# Side-chain replacements in a nanobody modelled against a MoaD/ThiS family protein

Target, a MoaD/ThiS family protein from an Elusimicrobiota bacterium: MNYTIECEVFGALQKKIKKNKFTLKIKEGTTYEQLLTKSLKFSPEHSRHLTIISNSKSVGDFSEKIPNKANIKVLMAIGGG

Starting nanobody: QVQLQESGGGLVQAGGSLRLSCAASGSIDSNVLRGWYRQAPGKQREFVAISFRRGTAYAGSVKGRFTISRDNAKNTVYLQMNSLEPEDTAVYYCNVDYSSRDYWGQGTQVTVSA

This is the structural model for those sequences.
Amino acid sequence: MNYTIECEVFGALQKKIKKNKFTLKIKEGTTYEQLLTKSLKFSPEHSRHLTIISNSKSVGDFSEKIPNKANIKVLMAIGGG
Amino acid sequence: QVQLQESGGGLVQAGGSLRLSCAASGSIDSNVLRGWYRQAPGKQREFVAISFRRGTAYAGSVKGRFTISRDNAKNTVYLQMNSLEPEDTAVYYCNVDYSSRDYWGQGTQVTVSA
């Protein structure tokens, strides 16, 4: 079963993906880690330096499953936090 | 509900500076994404800057010139705009991503004359 999500990426991440905002189809049961590594093609090492906000809340555990129709924002972790 | 009030816009000559403010009403905590977007006439709204607890991000066209900051005690976010160019002319909107919704202010006009 395919879920549909909306993604927005910020800052330097835009160079890799060409669009800052887009819709993506994912399989039910896809985790945030899999979104980053499989769908968006970040290395696992890069993924450790990213912040995800899903439906207005930061995601602390990237092994969690993404809900259908999630609004997901991806940021580089920039010092000062 | 969250209500946002922008202020600080105006007319400024190229090379000048402005500081925008966005006060939020309601109970939102410091862990919410807050940002600035802008829209020039006839163009789509574009991202300018965001602040989230751990950091900031900027559009390439403003990086190095604009700085987003926040005062959590006043529930207010700021955009310091330096070295303004005529291409920065737009209505500036603040944004809060809260409770699974994006909230927007009414906007404040910034006009940069050559």
């Amino acid at each position: 079963m395919n879920y549909t999500i909306e993604c927005e990426v910020f800052g330097a991440l835009q160079k890799k993906i060409k669009k800052n905002k887009f819709t993506l189809k994912i399989k039910e049961g896809t985790t945030y880690e899999q979104l980053l590594t499989k769908s968006l093609k970040f290395s696992p090492e890069h993924s450790r330096h990213l912040t995800i906000i899903s439906n207005s809340k930061s995601v602390g555990d990237f092994s969690e499953k993404i809900p259908n129709k999630a609004n997901i924002k991806v940021l580089m972790a920039i010092g000062g936090g | 509900q969250v209500q946002l009030q922008e202020s600080g816009g105006g007319l400024v000559q190229a090379g000048g500076s402005l500081r925008l403010s966005c006060a939020a009403s309601g109970s939102i905590d410091s862990n919410v994404l807050r940002g600035w977007y802008r829209q020039a006439p006839g163009k789509q709204r574009e991202f300018v800057a965001i602040s989230f607890r751990r950091g900031t991000a900027y559009a390439g066209s403003v990086k190095g010139r604009f700085t987003i900051s926040r005062d959590n005690a006043k529930n207010t976010v700021y955009l310091q705009m330096n070295s303004l160019e005529p291409e920065d002319t737009a209505v500036y909107y603040c944004n809060v991503d809260y409770s699974s919704r994006d909230y927007w202010g009414q906007g404040t006009q910034v006009t940069v004359s050559a």

The site lay mainly on target strands, where F10, I53 and L75 offered a hydrophobic surface. Binder L33 (CDR1), F47 (framework), and I50 and F52 (CDR2) covered it, while framework Y37 hydrogen-bonded to target E8. In CDR3, D97 and D102 formed salt bridges with target K73, and D97 and S100 hydrogen-bonded to the target's N55–S56 loop.

All structures and effects on binding came from computation rather than experiment. Numbering was sequential along each chain. Every replacement was made in the binder, and each variant was compared with the baseline, the best design up to that point.

## F52V/Y98N

F52V/Y98N gave a large predicted loss, and no reliable complex was modelled. Binder F52 had rested against target T51, I53 and S58, whereas Y98 only grazed target S56. Valine may have been too small to cover the surface, but neither replacement was tested alone.

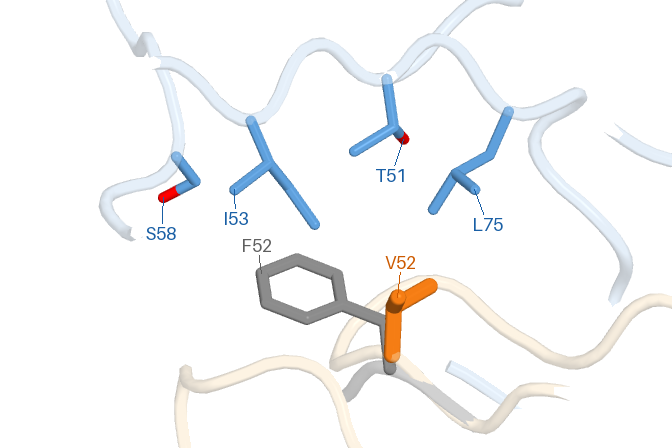
F52V overlaid on the earlier pose near target T51, I53, S58 and L75, with the old side chain gray, the new one orange and target residues blue. Each close-up shows one of several predicted models, with close polar atoms joined by dashes; the discussion ignores those that don't recur across predictions.

## S100A/D102E

With S100A/D102E, predicted binding was essentially unchanged. Alanine traded a hydrogen bond to the target N55 backbone for packing, while keeping its backbone bond to target S56. Glutamate preserved the salt bridge to target K73 but approached the like charge of target E8.

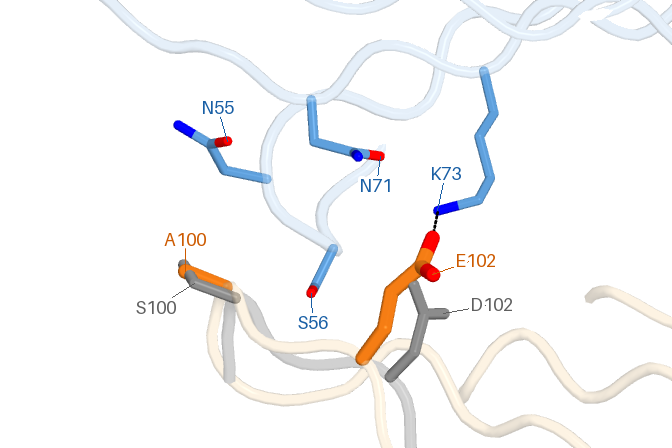
S100A/D102E beside target N55, S56, N71 and K73.

## L33R/Y98L

Predicted affinity fell sharply with L33R/Y98L, leaving no dependable pose. Binder L33 had contacted target I53, a nonpolar neighbor that probably suits arginine poorly. Replacing binder Y98, at the fringe near target S56, may also have contributed.

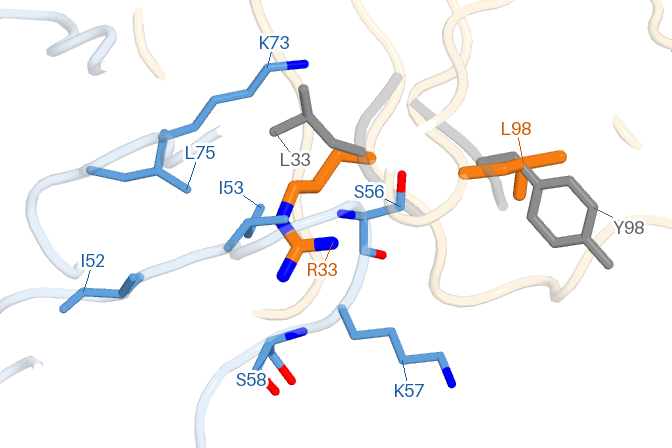
L33R/Y98L overlaid on the earlier pose near target I53, S56, K73 and L75.

## S99L

S99L left predicted binding about the same. Both serine and leucine only brushed target S56, so the added hydrophobic bulk in CDR3 apparently found little to cover.

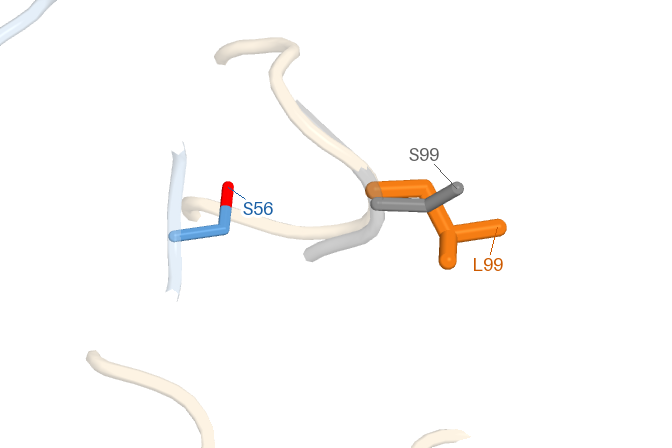
S99L beside target S56.

## F52M/D102Y

Predicted binding was greatly reduced by F52M/D102Y, and the binder could not be placed with confidence. The pair removed both the ring lying on target T51 and I53 and a carboxylate paired with target K73. Either could account for the loss.

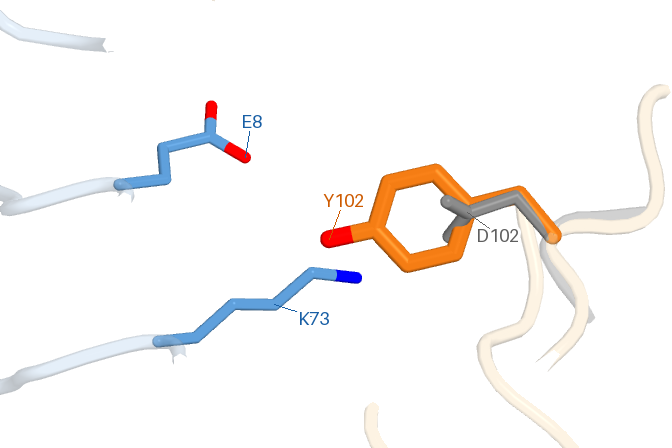
D102Y overlaid on the earlier pose near target E8 and K73.

## V32N/F52Y

V32N/F52Y produced a predicted gain and became the baseline. Binder position 32 made no persistent contact before or after. Tyrosine retained aromatic packing against target T51 and I53, though not S58, and binder S100 gained packing against target N55. These small shifts did not clearly explain the gain.

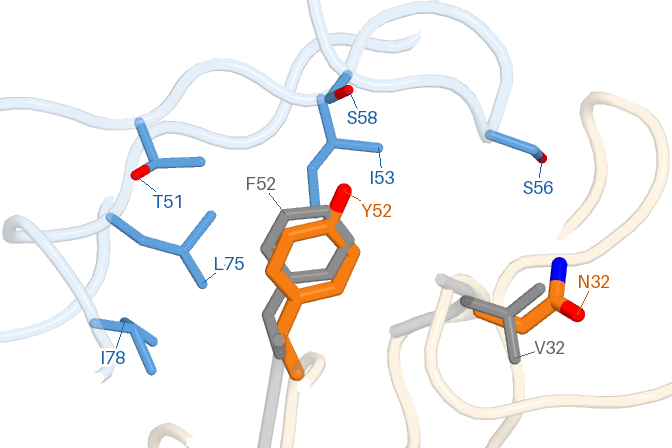
V32N/F52Y with target T51, I53, S56, S58 and L75.

## R54N/D97Y

R54N/D97Y lowered predicted affinity. Binder position 54 remained peripheral. Y97 spread across more of the target and hydrogen-bonded to the backbones of target N55 and N71, but lacked aspartate's salt bridge to K73 and hydrogen bond to S56. Broader contact may not have compensated for the missing charge pair.

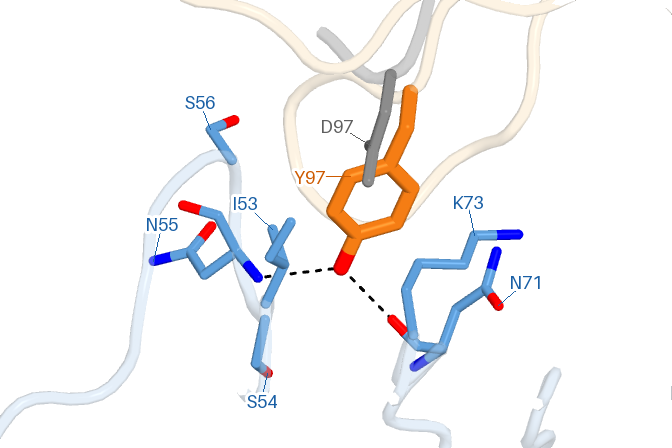
D97Y among target I53, S54, N55, S56, N71 and K73.

## G55I

Predicted binding improved with G55I, which was carried forward. Glycine had only skimmed target I78 and G79, whereas isoleucine reached from CDR2 onto target T51, L75 and A77. Binder Y52 also gained contact with target L75. The added nonpolar packing plausibly outweighed a lost hydrogen bond between binder R53 and target S58.

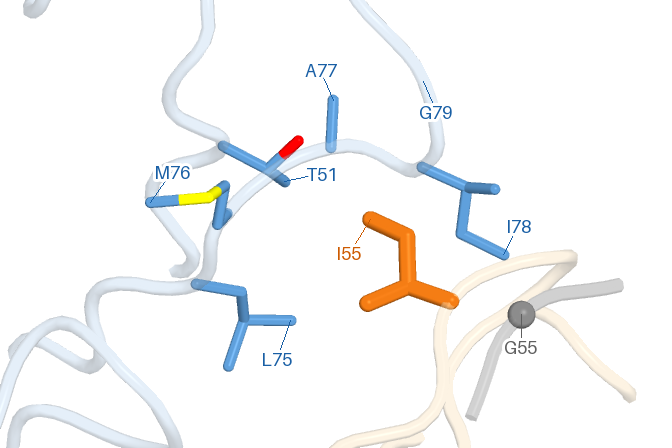
G55I near target T51, L75, A77, I78 and G79.

## I55A/S100G

I55A/S100G made little difference to predicted affinity and was not retained. Alanine gave up isoleucine's packing, and glycine lost serine's contacts with target N55. However, G100 kept the backbone hydrogen bond to target S56, and binder Y98 gained another. A benefit in CDR3 may have offset a cost in CDR2.

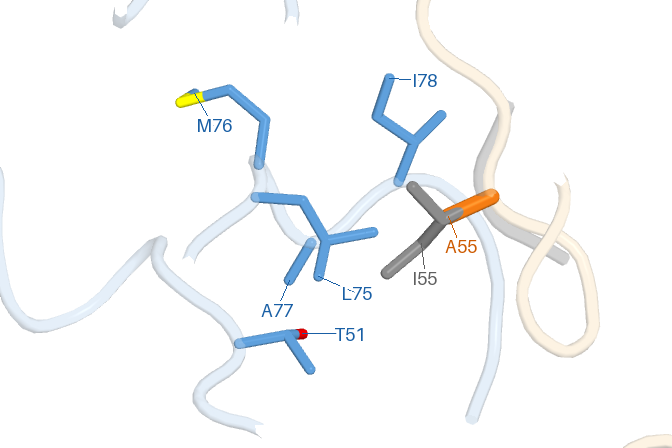
I55A near target T51, L75, M76, A77 and I78.

## L33M/I55V

A predicted loss followed L33M/I55V. Methionine touched the same target residues as the baseline's leucine, namely F10, I53 and K73. Valine still reached target L75 and A77 but no longer T51. Its shorter reach or methionine's greater flexibility could have been responsible.

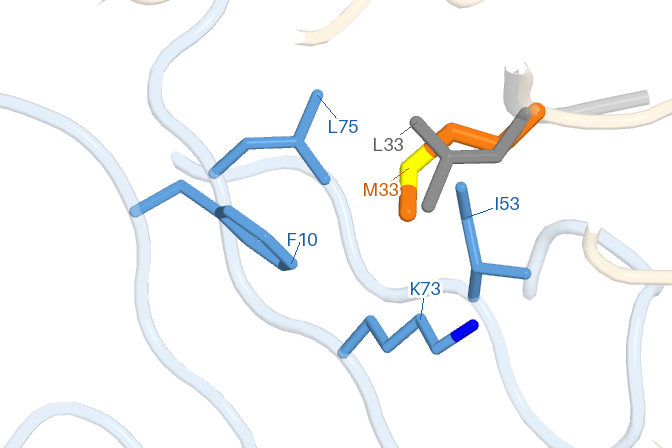
L33M against target F10, I53, K73 and L75.

## I50W

I50W alone caused a large predicted loss. Isoleucine had contacted both target F10 and L75, while tryptophan kept only F10. Binder L33 lost contact with target I53, and binder Y52 exchanged target T51 and L75 for S58. The bulky indole probably disturbed the fit of its neighbors.

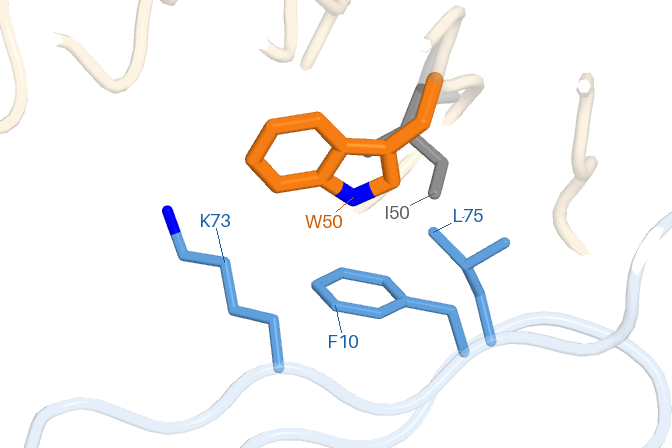
I50W beside target F10, K73 and L75.

## L33Y/I55W

Predicted affinity dropped steeply with L33Y/I55W, and no convincing complex emerged. Binder L33 had fitted against target F10, I53 and K73, and binder I55 against T51, L75 and A77. One or both positions likely lacked room for a large ring.

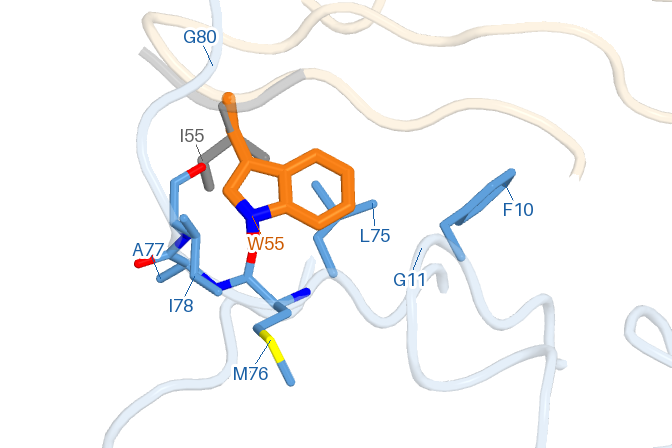
I55W near target F10, L75, M76, A77 and I78.

## R53I/Y98S

R53I/Y98S strongly reduced predicted binding and left the pose uncertain. Binder R53 and Y98 had made only glancing contact with target S58 and S56, respectively, so direct contacts did not explain the result. Either residue might have supported its loop's shape.

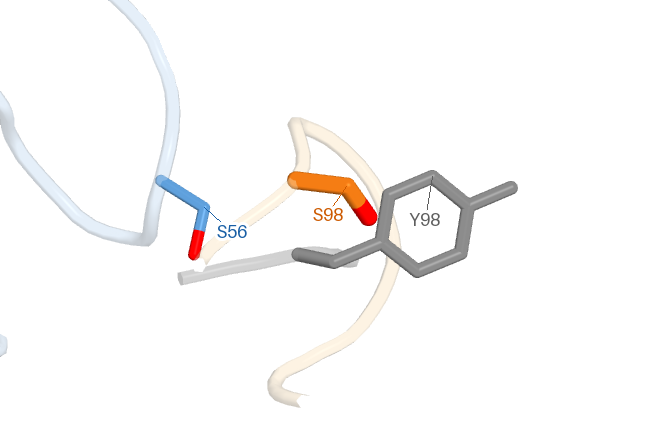
Y98S beside target S56.

## A57D/S100G

Predicted affinity rose with A57D/S100G, making it the new baseline. Binder D57, like alanine, lay only loosely near target F10 and G11. G100 gave up contact with target N55 but kept its backbone bond to S56. Binder Y98 gained a backbone hydrogen bond to target S56, and binder D102 gained a salt bridge to target K21.

The Y98 bond appeared both times S100G was introduced, suggesting that glycine let CDR3 settle against the target loop. Neither replacement could be credited alone.

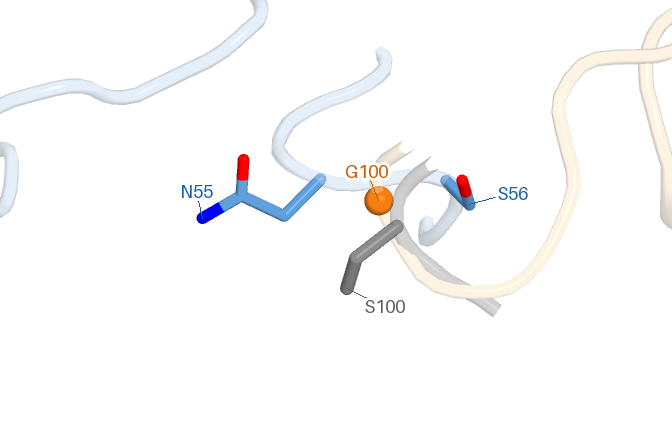
S100G beside target N55 and S56.

## Y52D/T56H

Y52D/T56H brought a large predicted loss. Tyrosine had covered target T51, I53 and L75, but aspartate reached only I53. Histidine lost threonine's faint contact with target G79 and G80, and binder L33 came away from target F10 and K73. Putting a short, charged side chain on a largely nonpolar surface was the likelier cause.

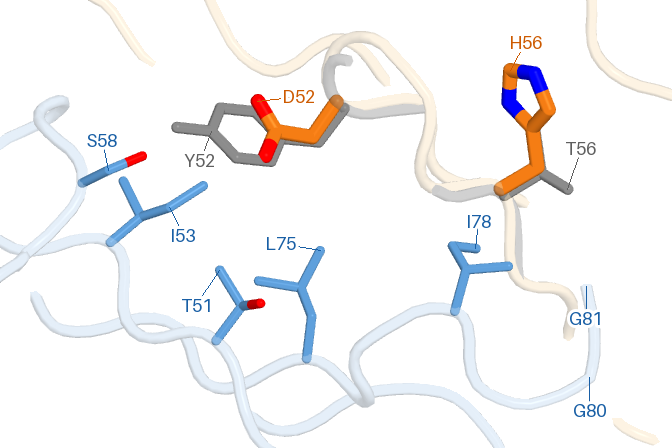
Y52D/T56H with target T51, I53, L75 and G80.

## G100S/D102S

Predicted binding was much weaker with G100S/D102S. S100 restored the hydrogen bond to target N55, but S102 lost the salt bridges to target K21 and K73. The backbone bonds from binder Y98 and S99 to target S56 also disappeared. Because earlier baselines had tolerated S100, the missing charge probably mattered more.

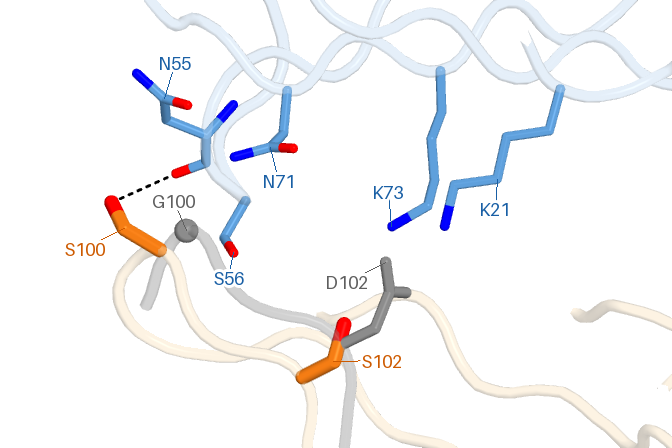
G100S/D102S with target K21, N55, S56 and K73.

## N31R/L33Y

N31R/L33Y led to a large predicted loss, with no trustworthy pose. Binder N31 had scarcely touched target S56, whereas L33 had sat against target F10, I53 and K73. Crowding by tyrosine would fit both variants containing L33Y, although neither isolated it.

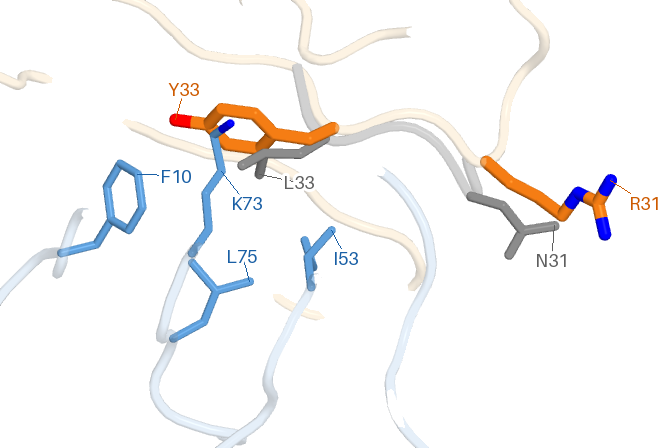
N31R/L33Y near target F10, I53, K73 and L75.

## Final design and target preferences

The best design carried V32N/F52Y/G55I/A57D/S100G: QVQLQESGGGLVQAGGSLRLSCAASGSIDSNNLRGWYRQAPGKQREFVAISYRRITDYAGSVKGRFTISRDNAKNTVYLQMNSLEPEDTAVYYCNVDYSGRDYWGQGTQVTVSA

Its predicted binding was greatly improved over the start, and its interface was modelled with moderate confidence.

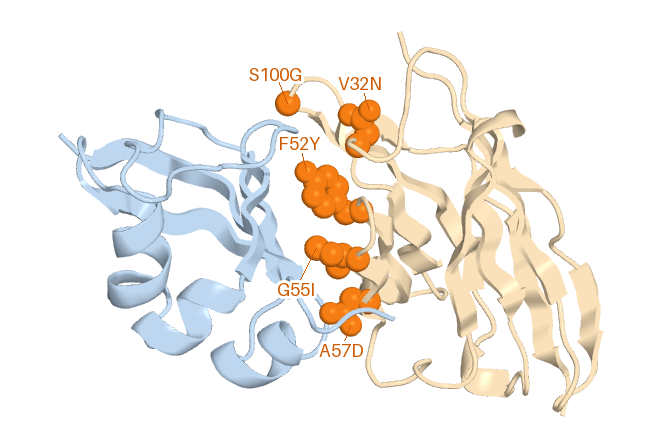
The final complex, with the target pale blue, the binder pale orange and side chains that differ from the start shown as orange spheres.

The predictions favored closely fitted nonpolar coverage of target F10, I53, L75 and A77. In the binder, this meant medium-sized aliphatic side chains at L33, I50 and I55 and aromatic rings at F47 and Y52. G55I was the only gain traced to a single replacement, although alanine was tolerated there alongside S100G.

Around that surface, the predictions favored acidic binder residues at 97 and 102 facing target K73, with D102 also reaching K21. The best model also kept binder Y37 hydrogen-bonded to target E8 and placed the backbone of binder residues 98–100 against target S56, with glycine at 100.

The predictions argued against tryptophan at binder position 50 and, on the evidence of paired replacements, against bulky or charged residues at 33, nonaromatic residues at 52 and removal of either CDR3 acid. Every variant that replaced binder Y98 also showed a large predicted loss, so sparse contact did not necessarily make a position safe to change.